What a ferredoxin surface asks of a nanobody

Our target today is ferredoxin from Thermoprotei, and the binder is a nanobody. Residues are numbered sequentially along each chain.

Target sequence: MVKYKVSIDKDTCIGDGICISICPEVFEFDDEGKARIVEKYREEGKEYTGLVDASGELEDCLNQSEAMCPTQAIKLFKLE

Starting nanobody: QVQLVESGGGLVQAGGSLRLSCTASGRISDDYTAAWFRQAPGKERDRVSAITMKDGSTWYHDSVKGRFTISRDNAKNTVYLQMNSLKPEDTAVYYCAAFVILDYPTGLVEEYWGQGTQVTVSS

In silico complex, binder last:
Amino acid sequence: MVKYKVSIDKDTCIGDGICISICPEVFEFDDEGKARIVEKYREEGKEYTGLVDASGELEDCLNQSEAMCPTQAIKLFKLE
Amino acid sequence: QVQLVESGGGLVQAGGSLRLSCTASGRISDDYTAAWFRQAPGKERDRVSAITMKDGSTWYHDSVKGRFTISRDNAKNTVYLQMNSLKPEDTAVYYCAAFVILDYPTGLVEEYWGQGTQVTVSS
Repeated sequence: MVKYKVSIDKDTCIGDGICISICPEVFEFDDEGKARIVEKYREEGKEYTGLVDASGELEDCLNQSEAMCPTQAIKLFKLE
Repeated sequence: QVQLVESGGGLVQAGGSLRLSCTASGRISDDYTAAWFRQAPGKERDRVSAITMKDGSTWYHDSVKGRFTISRDNAKNTVYLQMNSLKPEDTAVYYCAAFVILDYPTGLVEEYWGQGTQVTVSS
């Protein structure tokens, strides 16, 4: 189990839905059609920053979502 | 490799309904987002609604919420847009788009677009 801090730069997100397609457990559409963190993983009071304890498929989709984002709007920071 | 074919456009009176369909041909996985865009004369192409094909997450532009419904049928590789309570300002060419992941290691994503279907709403 690896703990990740996940952040989304809303201004660079183009709303193509790729990270949501790759990792719907963590990402969803916001009201503008851009990516935001699902409530389960949000830091208190934050919509675009979260903490995810991940292993296996969840860890894989998180890393894929960062790698696949064409504008690099998603950043992961491995904590520990 | 992927072709999108829209159908269902036409002329309708204000307050009426239309259902648009977008069928993808060729090899396509569930790892894509489908979307409907529209473009009125002299305006930029605007995103109307989107759906992730794998989990079915949806998004709607505020101007169409409560009136339009996007849905999918993965068995037919088809996306639908049910348009109710149509207004003259909904008049546009409607385009179907797919944002498809081609290669995970390189981060390659491909955009596919249909040719568009005209929707005209008379007052």

Every gain, loss or absence of change I report is a computational estimate, and so are the structures; nothing here has been measured.

We begin in CDR2 with K54R. When K54R is introduced into the starting design, binding to the target is predicted to be left essentially unchanged, so the baseline stays as it was. Lys54 has no steady contact with the target, and Arg54 only grazes the target's Ser21. Elsewhere, the binder's Tyr104 loses its contact with the target's Ile22. One long, positively charged side chain replaces another, which probably explains the small effect.

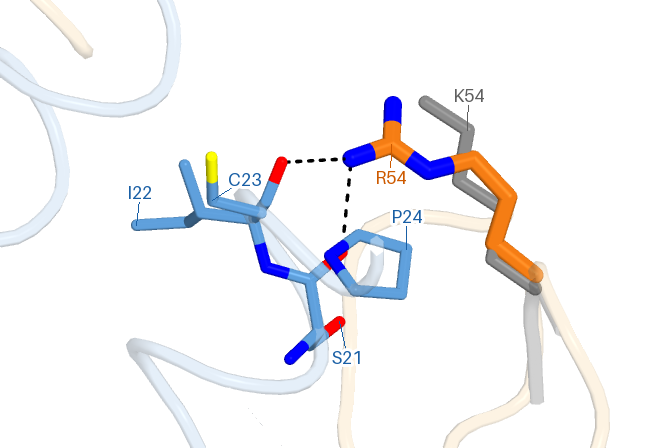
K54R, with the old side chain in gray, the new one in orange, and the target's Ser21, Ile22, Cys23 and Pro24 in blue. The close-ups each come from a single predicted structure, whose polar contacts are dashed; the discussion ignores those that don't recur across predictions.

The next round makes two mutations in CDR3. If the binder takes on G107R/V109L, its engagement with the target will likely be enhanced, and this pair becomes part of the new baseline. Gly107 only brushes the target's Ala67 and Met68, whereas Arg107 lies firmly against both. Val109 touches the target's Ile18; Leu109 reaches Met68 and Pro70 instead. Longer side chains probably cover more of this largely apolar patch, though the round can't divide the credit between them.

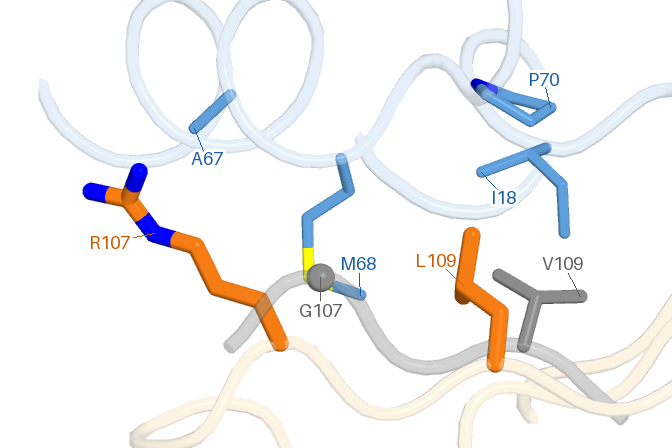
G107R/V109L, shown with the target's Ile18, Ala67, Met68 and Pro70.

Now to CDR1, and T33V. This mutation is predicted to make no real difference to binding, and the baseline stands. Thr33 hydrogen-bonds through its side chain to the backbone of the target's Asp16 and Gly17, and also bonds to Ser21. Val33 gives up those bonds but touches Asp16, Gly17 and Ile18. Around it, the binder's Asp31 backbone and Thr52 pick up Ser21, while Phe99, Ile101 and Tyr104 each lose a contact. The apolar contact with Ile18 may help offset the lost polar ones.

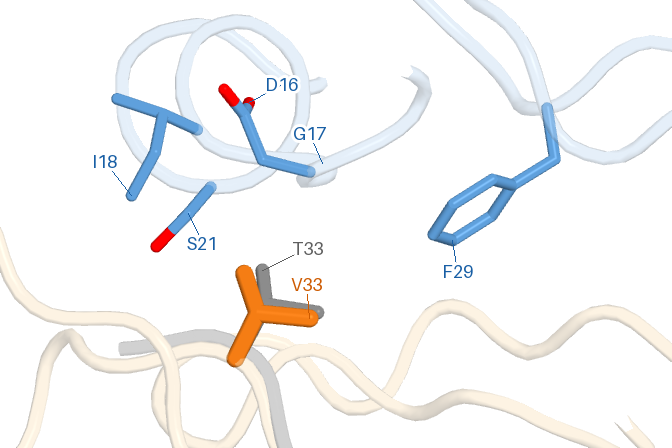
T33V, shown with the target's Asp16, Gly17, Ile18, Ser21 and Phe29.

Back to CDR2 for a pair. In the K54N/S57V variant, the binder's predicted hold on the target is weaker, so we don't carry it forward. In the baseline, Lys54 grazes the target's Ser21 and Ser57 sits against Phe29. The model finds no trustworthy placement for the variant, so we have no new contacts to read, and we can't say which mutation does the damage.

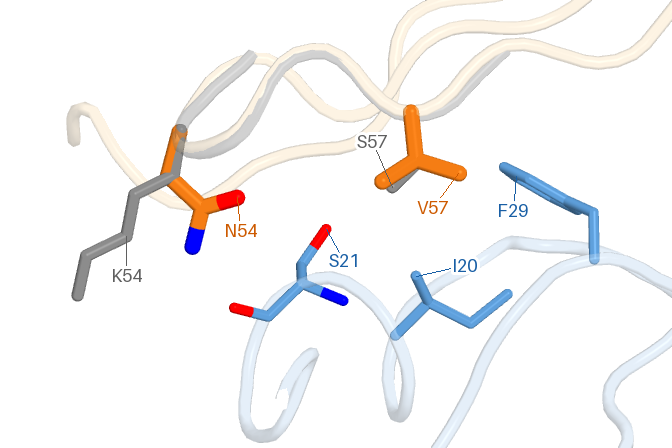
K54N/S57V, laid onto the earlier design's pose, with the target's Ile20, Ser21 and Phe29.

The next pair spans CDR1 and CDR2. When T33N/D55F is introduced into the baseline, binding to the target is predicted to be weakened, and the baseline is kept. Thr33 has the hydrogen bonds we just met, and Asp55 rests against the target's Pro24. Again the variant's placement is too uncertain to interpret. Both residues change at once, so the loss belongs to the pair.

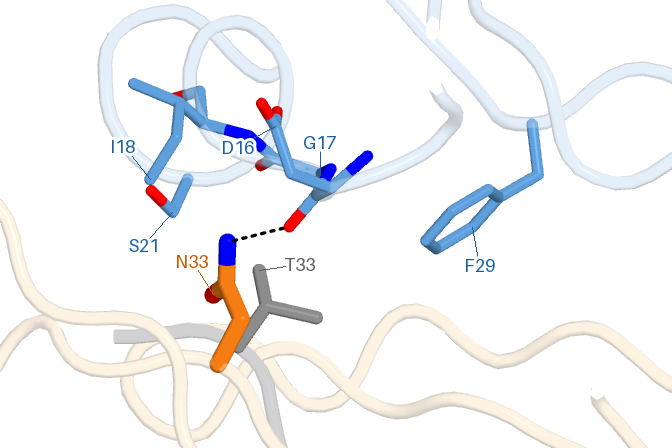
The T33N part of the pair, shown with the target's Asp16, Gly17, Ile18, Ser21 and Phe29.

Position 33 comes up again, this time alone. If the binder takes on T33D, its engagement with the target will likely be badly impaired, and the baseline doesn't move. Thr33 is neutral and sits beside the target's Asp16. Asp33 would bring a second negative charge there, so repulsion is a reasonable inference, although the model gives no dependable pose to confirm it.

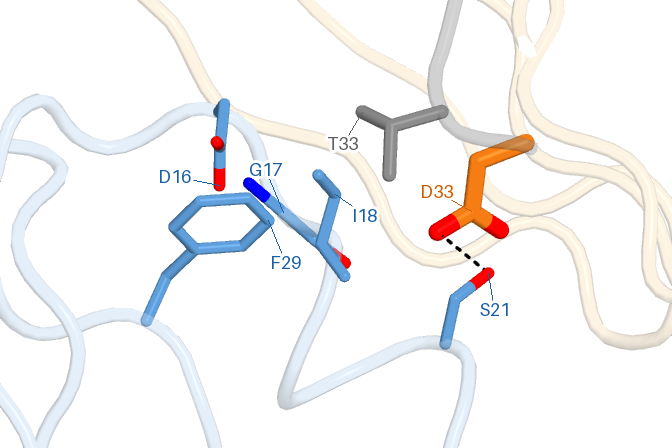
T33D, shown with the target's Asp16, Gly17, Ile18, Ser21 and Phe29.

Two aromatic residues of CDR3 change next. F99W/Y104H is predicted to make no real difference to binding, and the baseline remains. Phe99 touches the target's Asp16; Trp99 keeps that and adds Ile18. Tyr104 contacts Ile22 and Gln64, but His104 only skims Gln64. Thr52 gains Ser21 as Thr33 loses its hydrogen bond to it. The larger ring's gain may balance the smaller ring's loss.

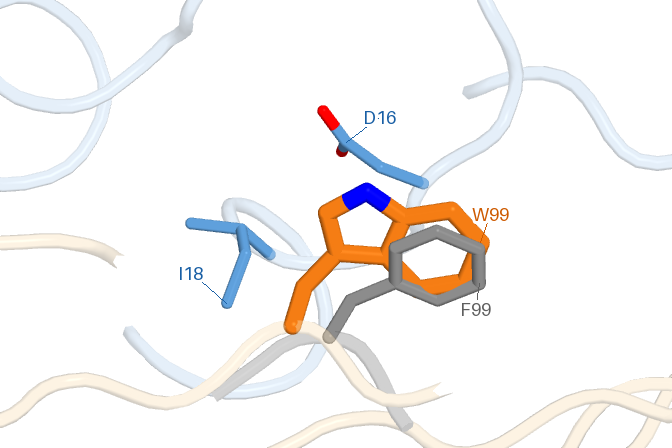
The F99W part of the pair, shown with the target's Asp16 and Ile18.

Next we have two apolar replacements. In the T33I/I101L variant, the binder's predicted hold on the target is far weaker, and it is set aside. Thr33 has its hydrogen bonds to lose, and Ile101, in CDR3, sits among the target's Ile18, Ile22 and Met68. Leucine is as apolar as isoleucine and the same size, so the scale of this drop is surprising. Without a reliable pose, the contacts don't explain it.

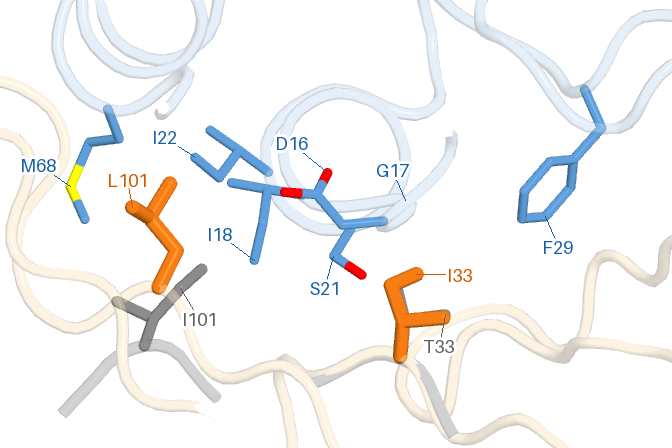
T33I/I101L, laid onto the earlier design's pose, with the target's Asp16, Gly17, Ile18, Ser21, Ile22, Phe29 and Met68.

I101L returns with a different partner. When I101L/R107G is introduced into the baseline, binding to the target is predicted to be severely weakened, so nothing changes in the baseline. Going back to glycine at 107 removes the side chain that covers the target's Ala67 and Met68, which plausibly costs something. Leu101 may contribute too, but the pose is unreliable and neither mutation is tested alone.

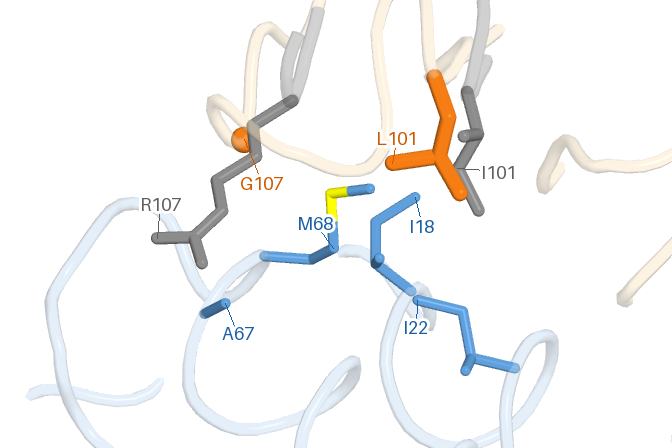
I101L/R107G, shown with the target's Ile18, Ile22, Ala67 and Met68.

Now a single mutation in CDR3. If the binder takes on F99K, its engagement with the target will likely be enhanced, and F99K joins the baseline. Phe99 only touches the target's Asp16, but Lys99 forms a salt bridge with it and also contacts Ile18. Thr52 gains Ser21, while Thr33 loses its hydrogen bonds to Ser21 and to the Gly17 backbone. The likely reason is charge: a positive side chain suits an acidic neighbor.

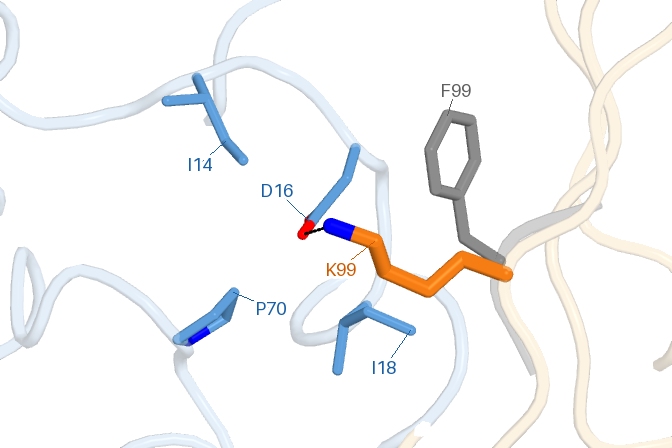
F99K, shown with the target's Ile14, Asp16, Ile18 and Pro70.

Ser57, in CDR2, now changes by itself. S57T is predicted to impair binding, and by a large margin, so the baseline stays put. Ser57 sits against the target's Phe29. Threonine keeps the hydroxyl and adds one methyl group, so there may be little room to spare here. That is only a guess, because the model doesn't place the variant with confidence.

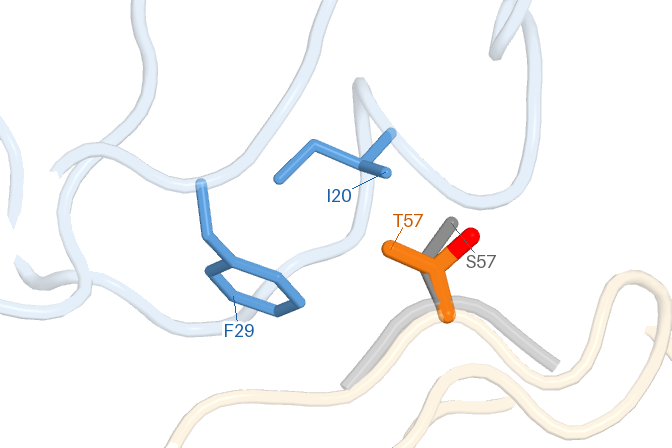
S57T, shown with the target's Ile20 and Phe29.

Two familiar mutations now arrive together. In the T33V/K54R variant, the binder's predicted hold on the target is stronger, and the pair enters the baseline. Thr33 contacts the target's Asp16, Gly17 and Ile18, with a hydrogen bond to the Asp16 backbone; Val33 keeps only Gly17 and Ile18. Arg54 has no steady contact. Each mutation looked neutral alone in an earlier background, and these contacts don't explain why the pair helps now.

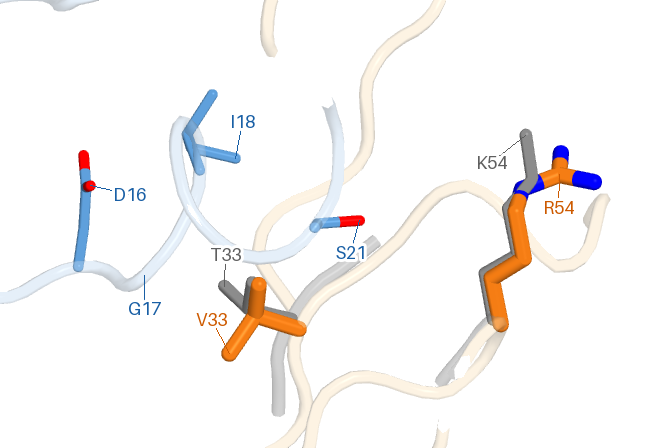
T33V/K54R, shown with the target's Asp16, Gly17, Ile18 and Ser21.

The next round joins CDR2 and CDR3. When T52I/L109V is introduced into the baseline, binding to the target is predicted to be weakened, and we leave the baseline alone. Thr52 contacts the target's Ile20, Ser21 and Phe29, and Ile52 adds Gly17. Val109, however, keeps Ile18 and gives up Met68 and Pro70. Tyr104 gains Met68, but Asp55 loses Pro24 and Ser57 loses Phe29. The shorter side chain at 109 may be part of the cost.

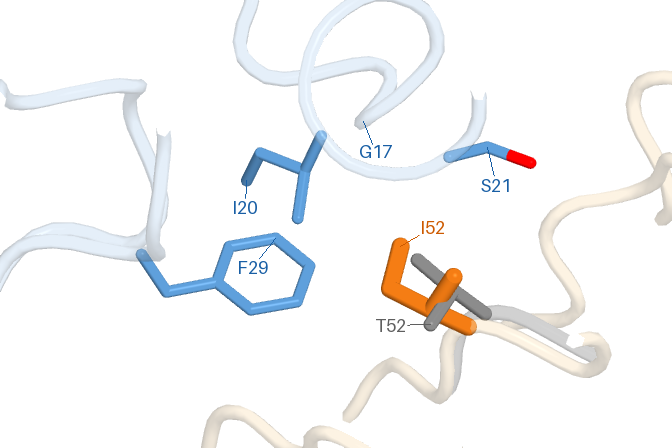
The T52I part of the pair, shown with the target's Gly17, Ile20, Ser21 and Phe29.

We stay at the end of CDR3. If the binder takes on L109P/E110Y, its engagement with the target will likely be impaired, and the baseline holds. Leu109 contacts the target's Ile18, Met68 and Pro70; Pro109 merely grazes Asp16. Glu110 has no steady contact, while Tyr110 touches Asp16 and hydrogen-bonds to its backbone. Pro105 reaches Met68 and Pro70, but Val33 and Lys99 lose Ile18, and Arg47 loses its packing against Gly33. The new polar contact probably doesn't repay the apolar losses.

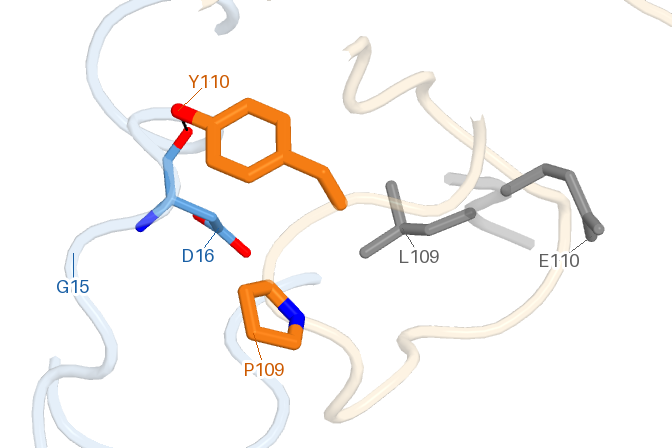
L109P/E110Y, with the old binder laid onto the new pose and the target's Gly15 and Asp16.

The next pair touches CDR1 and CDR3. Y32M/P105E is predicted to improve binding, and it becomes part of the baseline. Tyr32 and Met32 both do no more than graze the target's Ser21, and neither Pro105 nor Glu105 has a steady contact. The one gain is Tyr104 reaching Met68. That's thin evidence, so I'd call this predicted improvement largely unexplained.

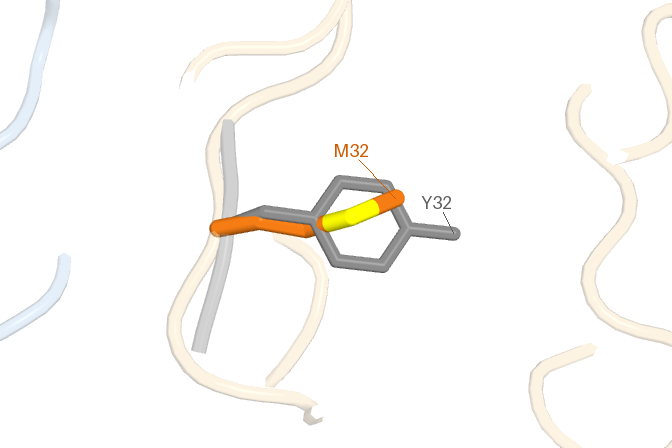
The Y32M part of the pair, with no target residue close enough to be drawn.

Back in CDR2, two neighbors change. In the D55G/S57D variant, the binder's predicted hold on the target is weaker, so it goes no further. Gly55 barely meets the target's Pro24, which Asp55 had covered. Asp57 contacts Ile20, Glu28 and Phe29, and hydrogen-bonds to the Phe29 backbone. The binder's Asp31 backbone and Arg54 side chain also bond to Ser21, while Arg47 loses its packing on Gly33. So contacts are gained, yet the prediction falls; placing Asp57 beside the acidic Glu28 may be one cost.

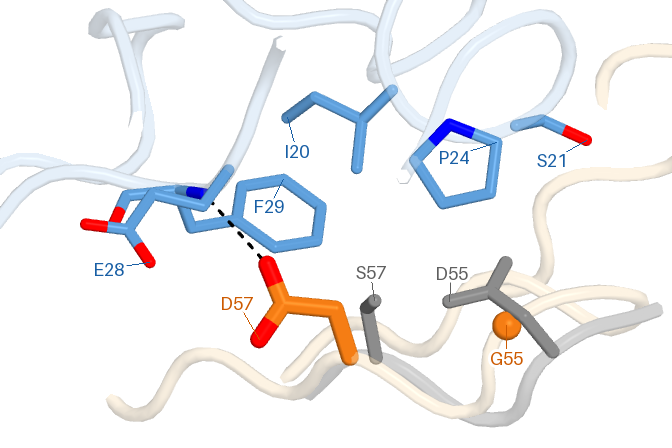
D55G/S57D, shown with the target's Ile20, Ser21, Pro24, Glu28 and Phe29.

S57D appears again with another partner. When S57D/R107A is introduced into the baseline, binding to the target is predicted to be weakened, and the baseline is unchanged. Asp57 touches the target's Ile20 and Phe29, and the binder's Asp31 backbone bonds to Ser21. But Ala107 keeps only Met68, losing Ala67, and Tyr104 loses Ile22 and Gln64. The small alanine probably covers less surface, though we can't separate its effect from that of Asp57.

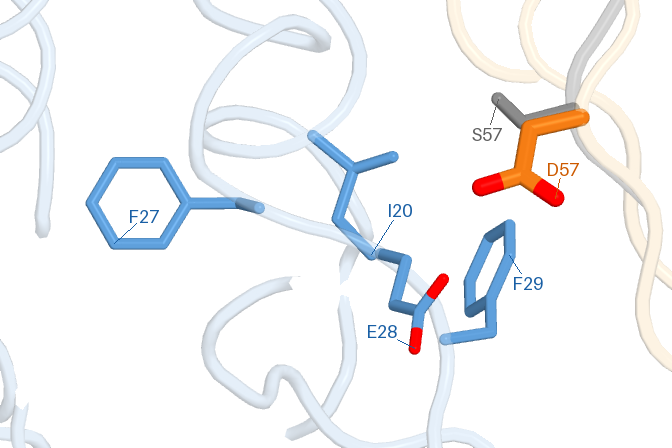
The S57D part of the pair, shown with the target's Ile20, Phe27, Glu28 and Phe29.

Next come Trp59 in CDR2 and Ile101 in CDR3. If the binder takes on W59Y/I101E, its engagement with the target will likely be severely impaired, so we keep the baseline. Tyr59 still contacts the target's Phe29, Glu32 and Gly33, but loses Trp59's hydrogen bond to the Asp31 backbone. Glu101 keeps Met68 and drops Ile18 and Ile22, and Leu109 loses Pro70. A charged side chain in this apolar patch is a likely problem, though the two mutations aren't separated.

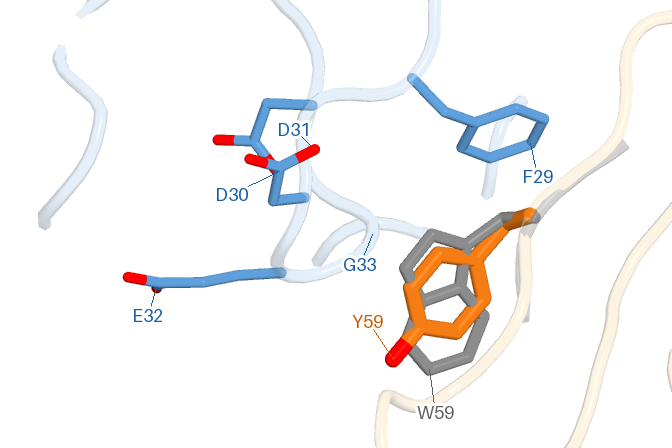
The W59Y part of the pair, shown with the target's Phe29, Asp30, Asp31, Glu32 and Gly33.

Trp59 changes once more, beside Asp55. D55L/W59R is predicted to impair binding, again by a large margin, and the baseline stays. Asp55 covers the target's Pro24, and Trp59 makes the contacts we just saw. Arginine lacks tryptophan's broad aromatic surface, which may matter against Phe29. There's no dependable pose, so the pair shares the blame.

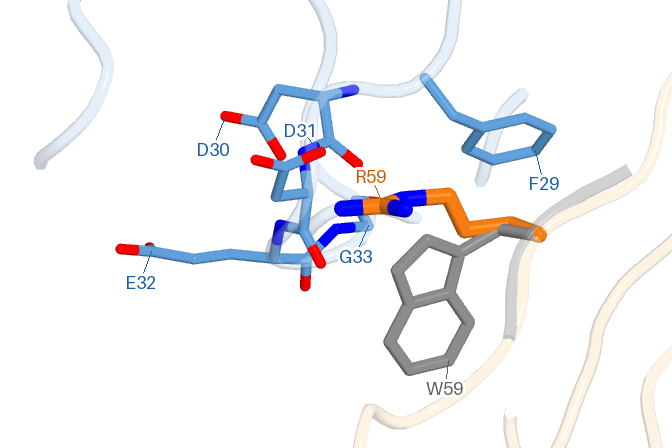
The W59R part of the pair, laid onto the earlier design's pose, with the target's Phe29, Asp30, Asp31, Glu32 and Gly33.

That was the last round. The overall best is the baseline from the Y32M/P105E round, with seven changes from the start: Y32M, T33V, K54R, F99K, P105E, G107R and V109L. It is predicted to bind far better than the starting design, with moderate confidence in its interface.

Final nanobody: QVQLVESGGGLVQAGGSLRLSCTASGRISDDMVAAWFRQAPGKERDRVSAITMRDGSTWYHDSVKGRFTISRDNAKNTVYLQMNSLKPEDTAVYYCAAKVILDYETRLLEEYWGQGTQVTVSS

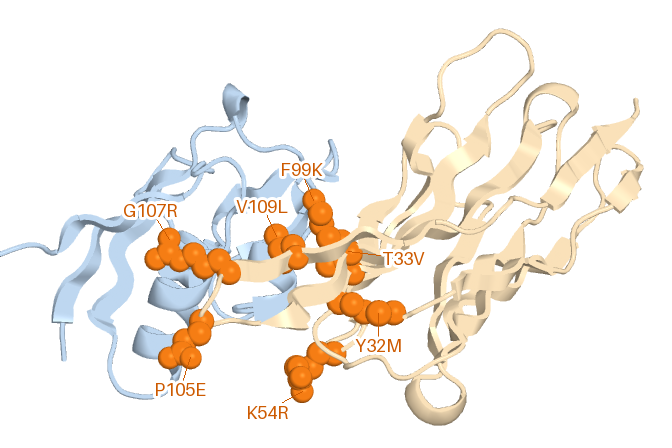
The whole final complex, with the target in pale blue, the binder in pale orange, and the side chains that differ from the start as orange spheres.

So what does this target want from a binder? The predictions favor an apolar CDR3 surface against its Ile18, Ile22, Met68 and Pro70. Keep Ile101 and Leu109 there, with Tyr104 alongside. Avoid a negative charge at 101, and be wary even of leucine, though no change at 101 was tested alone. At 107, favor a long side chain such as arginine over glycine or alanine to cover Ala67 and Met68; that advice, too, rests on paired mutations.

Near the target's Asp16, favor a positive charge. Lys99 is the clearest case, because it was tested alone, and Asp33 is its mirror image. Valine is acceptable at 33, and was predicted to help when paired with K54R.

In CDR2, keep Trp59 for its broad contact around Phe29 and its hydrogen bond to the Asp31 backbone, though it too changed only in pairs. Keep Ser57 small: threonine alone was predicted to be very costly, and valine and aspartate fell short in pairs. Keep Asp55 over Pro24 as well, though its replacements always came with a partner. Arg47, in the framework, bonds to the backbone of Gly15 and Gly33; it was never varied, so leaving it alone is simply the cautious choice.

Finally, don't just count contacts. D55G/S57D gained several and the prediction still fell, while Y32M/P105E changed almost none and it rose.